Changes to a minibinder against a DUF1285 protein

A tyrosine on one strand of the target, a DUF1285 domain-containing protein from Pseudomonadota, lay against the aromatic side chains of the starting binder. Around it were a hydrophobic patch and loops carrying arginines. Nothing was tested at the bench, so all structures and outcomes here are computed predictions.

Target: MDDFETGQNPPARAPGQAGTCGALPFVISRDGTWLYRGSPIRRKPMVCLFASTLRRDAQGGFRLQTPVEQGTIEVEDAPFVANHLEWHGCGRGQVLSFRTNVDQVICAGPDHPIRCDWNVPCEGCGTGPVPYLHVRDGDGALPIEARIARPVYYELAALAVEGYHQGVPCLGVWSQNVFFPLSAMEAAS

Starting binder: MKEEKLEKVKEEIKEYAEFFSKESGSPIEVEFNDDGTLTIKVEGSPFFKFIAEVLIAYWRKLRR

Here is the predicted structure of the unmutated complex.
Amino acid sequence: MDDFETGQNPPARAPGQAGTCGALPFVISRDGTWLYRGSPIRRKPMVCLFASTLRRDAQGGFRLQTPVEQGTIEVEDAPFVANHLEWHGCGRGQVLSFRTNVDQVICAGPDHPIRCDWNVPCEGCGTGPVPYLHVRDGDGALPIEARIARPVYYELAALAVEGYHQGVPCLGVWSQNVFFPLSAMEAAS
Amino acid sequence: MKEEKLEKVKEEIKEYAEFFSKESGSPIEVEFNDDGTLTIKVEGSPFFKFIAEVLIAYWRKLRR
Repeated sequence: MDDFETGQNPPARAPGQAGTCGALPFVISRDGTWLYRGSPIRRKPMVCLFASTLRRDAQGGFRLQTPVEQGTIEVEDAPFVANHLEWHGCGRGQVLSFRTNVDQVICAGPDHPIRCDWNVPCEGCGTGPVPYLHVRDGDGALPIEARIARPVYYELAALAVEGYHQGVPCLGVWSQNVFFPLSAMEAAS
Repeated sequence: MKEEKLEKVKEEIKEYAEFFSKESGSPIEVEFNDDGTLTIKVEGSPFFKFIAEVLIAYWRKLRR
């Protein structure tokens, strides 16, 4: 006996297409814009609502998940964008506080590191390394991150000091007693 | 619980349902029942069922 409720829905689903276990028609673009069937969702509270359901699986894929339904989404780069920075304190005890496009507030430090491939130019972005901020853990080792927006990166660069990463001199920022490298020293170093 | 906050949330849910309904052309009917529950009627793909479940969960959390 089928569990299918007849008479209420159009027929003709392929076997194995149940509920929302497939791809949802959402894409999170590189600039953090949510697209529904290619059209931007411009209502921030709706974006924040759906963003709150976002999870990342152990293979690096993204999904939206409620207690009863889930579906995959496409994310072009990072699902969030850190577009605001405040800082307090000075020296190694400085605290860098970021806000994302979905109003998350994250303090960089041991629990939320800044990741930057400071030795590798950013392909496609045109201006060098692109830093990312850990927002929350995924199901596996791959975290859910925010891309640090270019204007915010320039604010970080203005706060940068000389330091070392694995013996290599570099420029970076301190937050919560952790040094986060951002860029190589110029060739004269 | 403030009635103004609850009415604002009802408006938000109606706006979200209308957005998805207009973009797809599929009707999404929203009803706030006298017992405080939310009924959403959708037709079509499993995606609209997912949308309805998200909105119902949102309402349930905020009504508490």

Changed residues always belong to the 64-residue binder, and the partners they touched to the target.

The first design changed serine 24 to tyrosine and glutamate 53 to isoleucine. Ser24, in the first helix, grazed Tyr36, and Glu53, in the second, rested on Val68. The pair was expected to weaken binding. No reliable pose emerged to explain why.

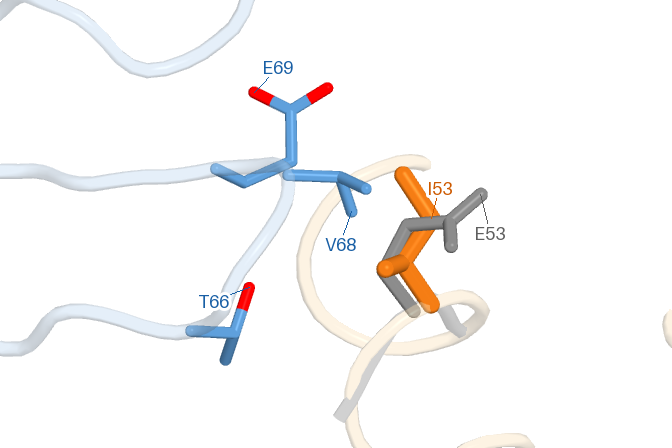
Glutamate 53 to isoleucine, overlaid on the earlier pose near Thr66, Val68 and Glu69, with the old side chain gray, the new orange and target residues blue. Each close-up shows one of several predicted models, with close polar atoms joined by dashes; a bond that most other predictions lack is treated as absent in the text.

Next came glutamate 23 to tryptophan, proline 46 to valine and phenylalanine 50 to tyrosine. Glu23 lay on Tyr36, Pro46 brushed Thr20, and the binder's Phe50 sat among Leu24, Leu64, Thr66, Glu69 and the target's own Phe50. Relative to the running best, the model strongly disfavored this complex. Its pose was uncertain, but a hydroxyl may suit that largely nonpolar pocket poorly.

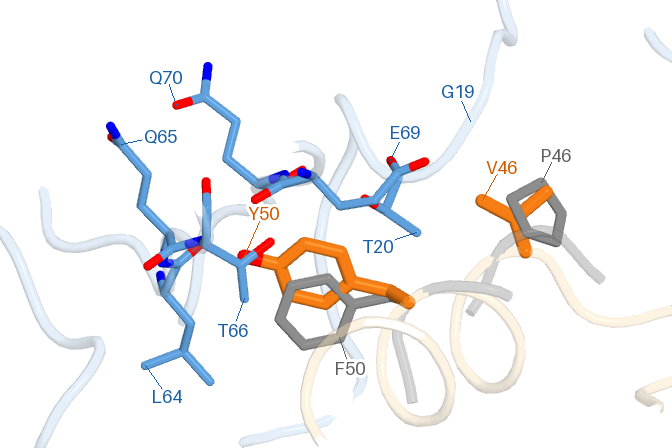
Phenylalanine 50 to tyrosine and proline 46 to valine, overlaid on the earlier pose near Thr20, Leu64, Thr66 and Glu69.

Serine 24 to valine, beside Tyr36, was paired with phenylalanine 50 to lysine, in the same pocket. The predicted result was a large setback. The binder could not be placed reliably, and burying a charge in place of a ring was a plausible cause.

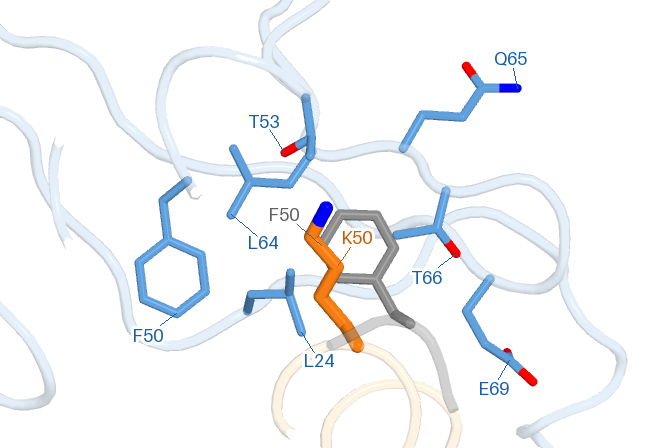
Phenylalanine 50 to lysine, with target Leu24, Phe50, Leu64 and Thr66.

Tyrosine 16 to aspartate accompanied serine 24 to aspartate. Tyr16 had packed against Pro45 and Met46, while Ser24 skimmed Tyr36. These changes were expected to improve binding and were carried forward. Asp16 formed a salt bridge with Arg43, and Asp24 with Arg37, while the binder's Glu12 replaced Glu15 at Arg43. Matching the target's arginines with acids probably helped.

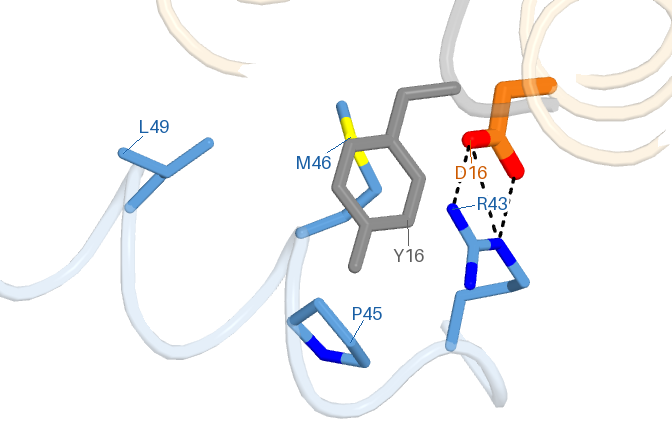
Tyrosine 16 to aspartate, with Arg43, Pro45 and Met46.

Another design changed aspartate 16 to lysine, lysine 49 to valine and phenylalanine 50 to leucine. The old residues met Arg43 and Met46, Glu69, and the pocket around Leu64, respectively. In the model, complex formation seemed much less favorable. No dependable pose resulted, though lysine could repel Arg43 and leucine might underfill the pocket.

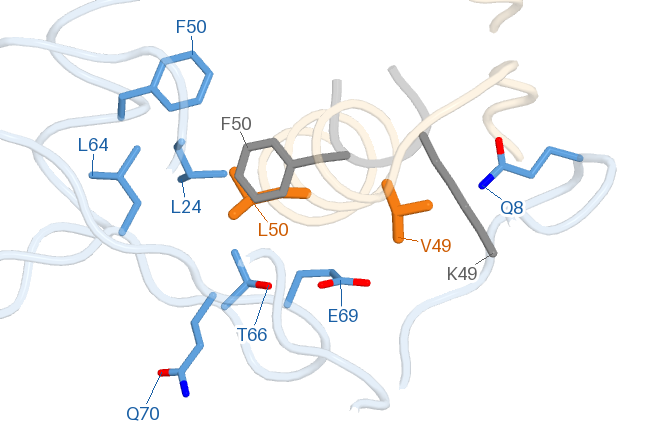
Phenylalanine 50 to leucine and lysine 49 to valine, with target Phe50, Leu64 and Glu69.

Glutamate 12 to leucine and aspartate 24 to alanine altered residues that paired with Arg43 and Arg37. The prediction was a large setback. The pose became uncertain, plausibly because neither replacement could form a salt bridge.

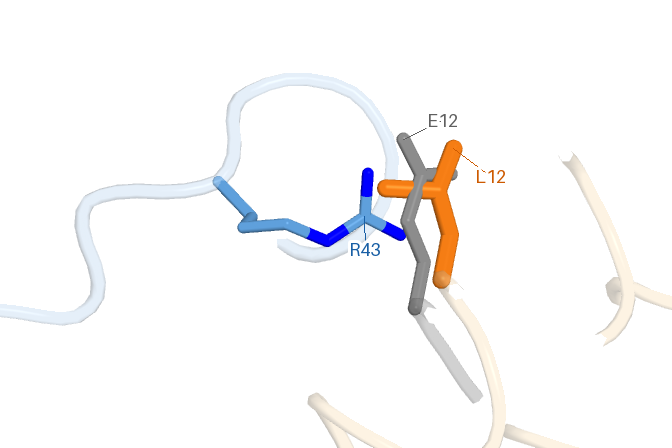
Glutamate 12 to leucine, with Arg43.

Phenylalanine 19 to tryptophan came with glutamate 23 to leucine. Phe19 covered Tyr36, Ser39 and Ile41, while Glu23 by now only brushed Arg37. Binding was expected to improve, and this became the running best. The pose shifted: Trp19 also reached Pro40, Leu23 settled on Tyr36 and Ser39, and Asp24 hydrogen-bonded to Tyr36. Broader nonpolar cover around that tyrosine likely contributed.

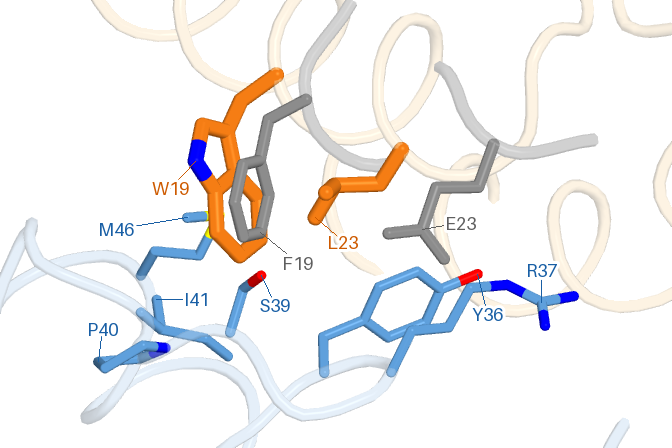
Phenylalanine 19 to tryptophan and glutamate 23 to leucine, with Tyr36, Ser39, Pro40 and Ile41.

The next changes were glutamate 12 to asparagine, glutamate 15 to leucine and arginine 60 to lysine. Glu12 paired with Arg43, Glu15 had no stable partner, and Arg60 grazed Asp3. Together they were predicted to disfavor the complex. Leu15 and Lys60 found no steady partners. Asn12 still touched Arg43 but lacked the salt bridge, a likely cost.

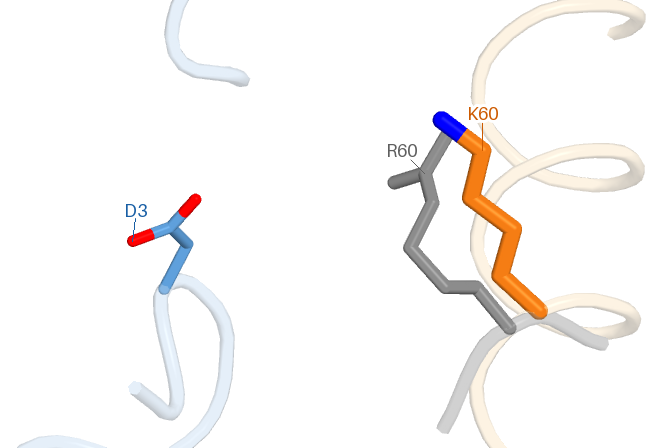
Arginine 60 to lysine, with Asp3.

Glutamate 12 to serine, tyrosine 58 to tryptophan and arginine 60 to leucine followed, at positions facing Arg43, Leu49 and, loosely, Asp3. The computed outcome was a large setback. Trp58 stayed on Leu49, Leu60 made no lasting contact, and the binder's Ile51 left the target's Phe50. Ser12 hydrogen-bonded to Arg43, perhaps a poor substitute for a charge pair.

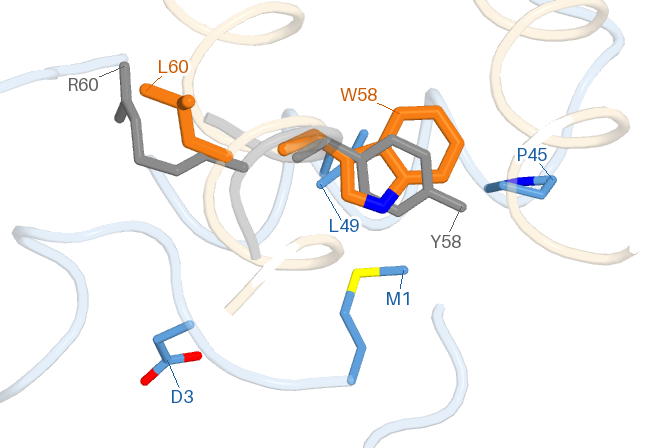
Tyrosine 58 to tryptophan and arginine 60 to leucine, with Leu49 and Asp3.

Glutamate 12 to alanine was combined with phenylalanine 20 to methionine and glutamate 53 to glutamine. Glu12 held Arg43, Phe20 lay against Phe26, Tyr36, Met46 and the target's Phe50, and Glu53 touched Val68. Binding was expected to weaken sharply. Without a trustworthy pose the cause stayed open, although the acid at 12 was again missing.

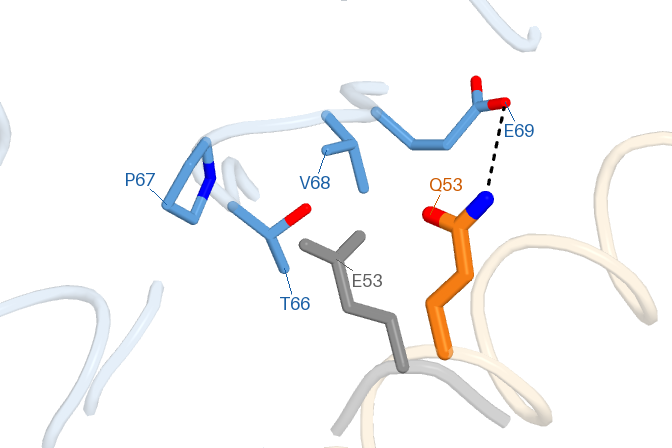
Glutamate 53 to glutamine, with Thr66, Val68 and Glu69.

Then came tryptophan 19 to leucine, isoleucine 51 to tyrosine and alanine 57 to leucine. Trp19 spanned Tyr36 and Ser39 through Ile41, Ile51 touched Tyr36 and the target's Phe50, and Ala57 met Phe4. Against the running best, the complex seemed strongly disfavored in the model. The binder moved, bringing Tyr51 to Met46 and Leu57 to Thr66. Leu19 held no steady contact, suggesting it was too small for that surface.

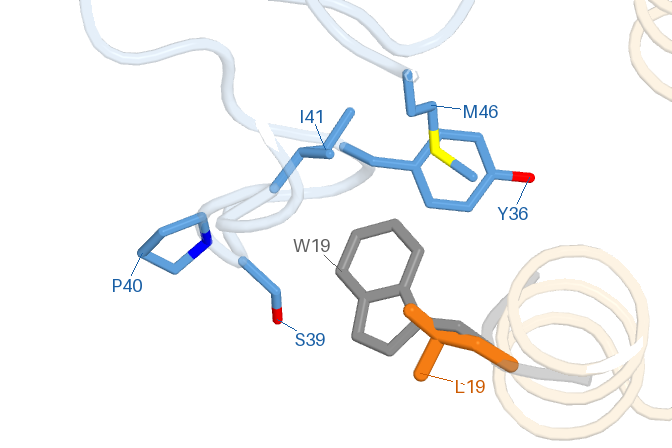
Tryptophan 19 to leucine, with Tyr36, Ser39, Pro40 and Ile41.

Three neighbors changed together: phenylalanine 47 to histidine, phenylalanine 48 to leucine and lysine 49 to arginine. Phe47 lay on Leu24, Pro25 and Arg37, Phe48 grazed Tyr36, and Lys49 paired with Glu69. The prediction was an improvement, and all were kept. His47 still packed against Leu24 and Pro25, and hydrogen-bonded to Arg37 and the Ala23 backbone. Leu48 and Arg49 made only glancing contacts, so the polar ring was the likeliest contributor, though it was not tested alone.

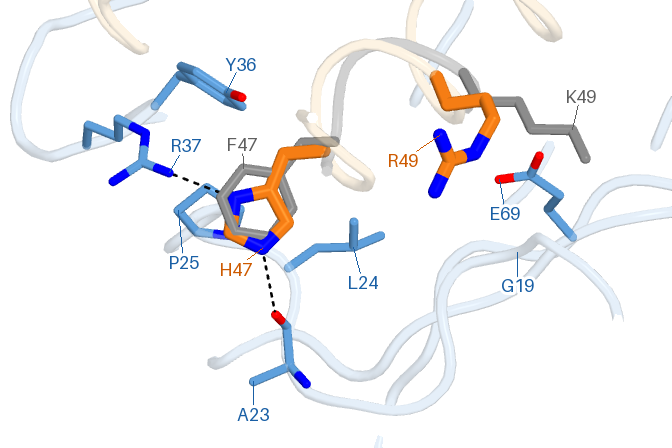
Phenylalanine 47 to histidine and lysine 49 to arginine, with Ala23, Pro25, Arg37 and Glu69.

Aspartate 24 to lysine was tried with glutamate 53 to tyrosine. Asp24 bonded to Tyr36 and Arg37, while Glu53 touched Val68 and sat near the like-charged Glu69. The pair was expected to weaken binding. In a shifted pose, Tyr53 lay along Thr66, Pro67 and Val68, while Lys24 scarcely reached either former partner. Reversing the charge beside Arg37 probably hurt.

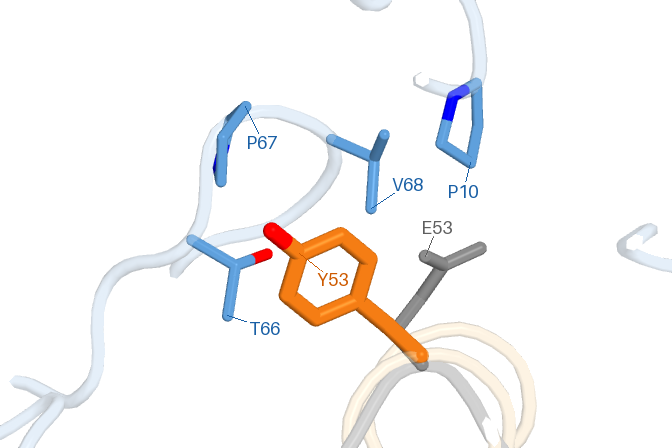
Glutamate 53 to tyrosine, with the old binder overlaid on the new pose near Thr66, Pro67 and Val68.

Lysine 41 to arginine, on a binder strand, joined valine 54 to methionine and tyrosine 58 to arginine. Lys41 had no steady partner, Val54 touched Leu49 and the target's Phe50, and Tyr58 rested on Leu49. The model favored this complex, making it the running best. As the pose shifted, Arg41 paired with Glu5, Met54 extended to Thr53, and Arg58 lay across Pro45, Met46 and Leu49. The added reach and salt bridge may have outweighed repulsion between Arg58 and the target's Arg43.

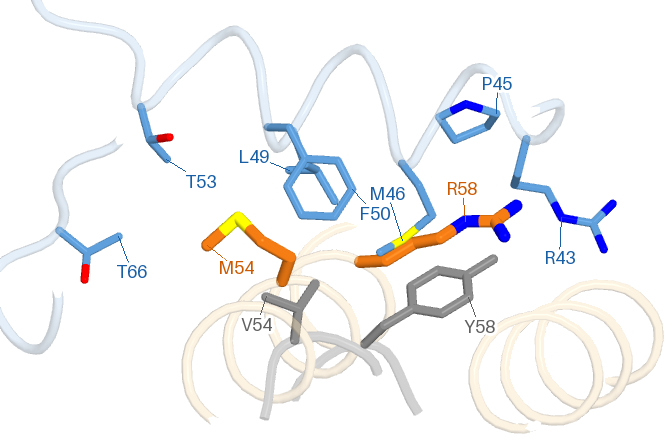
Valine 54 to methionine and tyrosine 58 to arginine, with Arg43, Met46, Leu49 and Thr53.

Phenylalanine 20 to histidine came with isoleucine 56 to leucine. Phe20 now touched Tyr36, Ile41 and the target's Phe50, and Ile56 lay along Asp2, Asp3 and Phe4. The computed effect was about neutral, and neither was kept. His20 retained only Tyr36 and Leu56 lost Asp2, but new contacts from Asp24 and His47 may have compensated.

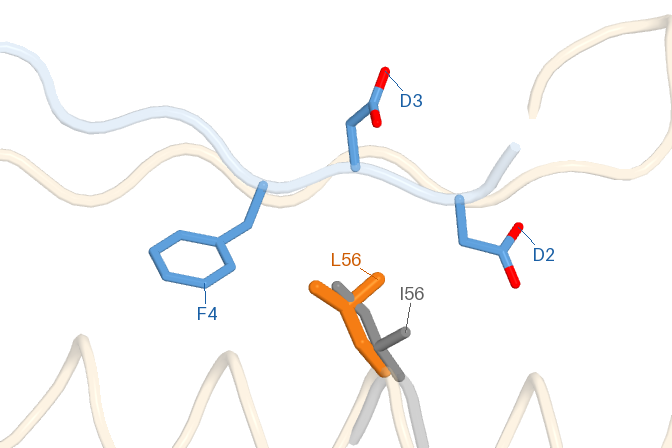
Isoleucine 56 to leucine, with Asp2, Asp3 and Phe4.

Glutamate 53 to leucine was paired with arginine 63 to histidine. Glu53 packed against Phe4, Thr66 and Val68, hydrogen-bonding to Thr66, and Arg63 paired with Asp2. Binding was expected to stay much the same, so the running best stood. Leu53 met Phe4, Val68 and Glu69, while His63 lost contact, suggesting that this peripheral salt bridge was dispensable.

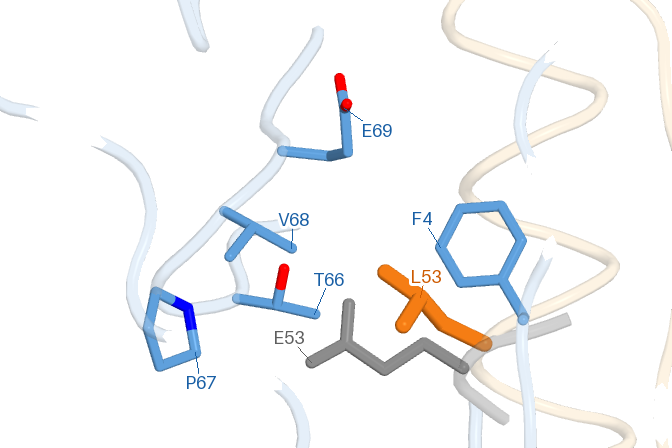
Glutamate 53 to leucine, with Phe4, Val68 and Glu69.

Glycine 44 to asparagine altered a loop residue grazing Thr6, alongside glutamate 53 to lysine at the Thr66 contact. Predicted complex formation seemed essentially unaffected, and the changes were dropped. Asn44 packed against Thr6, and Lys53 against Phe4 and Thr66. The charge at 53 apparently mattered little here.

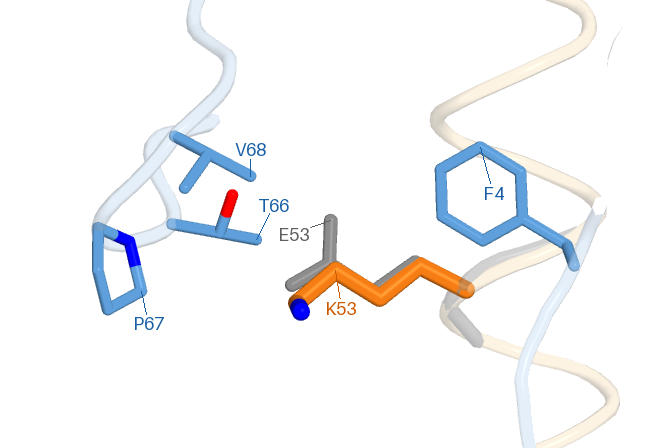
Glutamate 53 to lysine, with Phe4 and Thr66.

Glycine 44 to alanine and glutamate 53 to methionine revisited the contacts with Thr6 and Thr66. The prediction was a neutral change, leaving the running best in place. Ala44 touched Thr6, and Met53 kept glutamate's packing partners without its hydrogen bond, which probably contributed little.

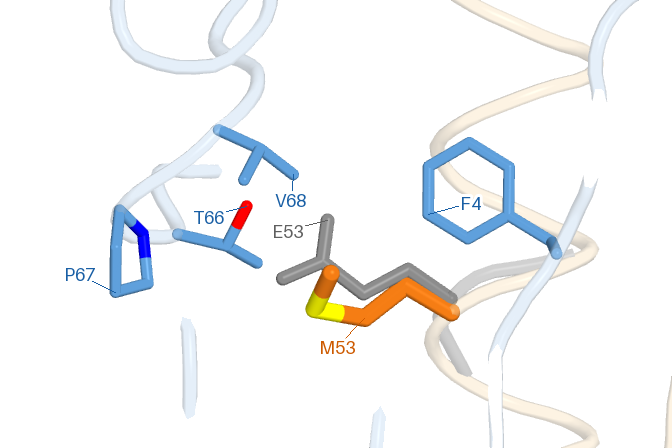
Glutamate 53 to methionine, with Phe4, Thr66 and Val68.

The best design overall was the one that introduced Arg41, Met54 and Arg58, retaining Asp16, Trp19, Leu23, Asp24, His47, Leu48 and Arg49. It was predicted to bind far better than the start, with a confidently modelled interface.

Final binder: MKEEKLEKVKEEIKEDAEWFSKLDGSPIEVEFNDDGTLTIRVEGSPHLRFIAEMLIARWRKLRR

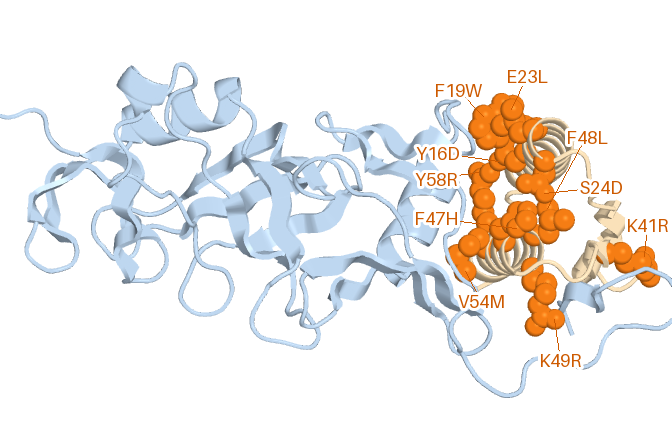
The final complex, with the target pale blue, the binder pale orange and side chains that differ from the start as orange spheres.

The predictions favored acids at binder positions 12 and 16 facing the target's Arg43, and at 24 facing Arg37. Around Tyr36 they favored a broad ring at 19, leucine at 23 and, toward Arg37, a hydrogen-bonding ring at 47. Phenylalanine at 50 suited the pocket by Leu64, with long side chains at 54 and 58 over Leu49. The binder's strand paired by backbone hydrogen bonds with the target's Asp3 to Gly7, while arginines at 41, 49 and 60 met Glu5, Glu69 and Asp2. Positions 44 and 53 looked tolerant in the final pose. The changes to avoid were removing or reversing the acids at 12, 16 and 24, shrinking the ring at 19 and replacing phenylalanine at 50, although each was only seen alongside other changes.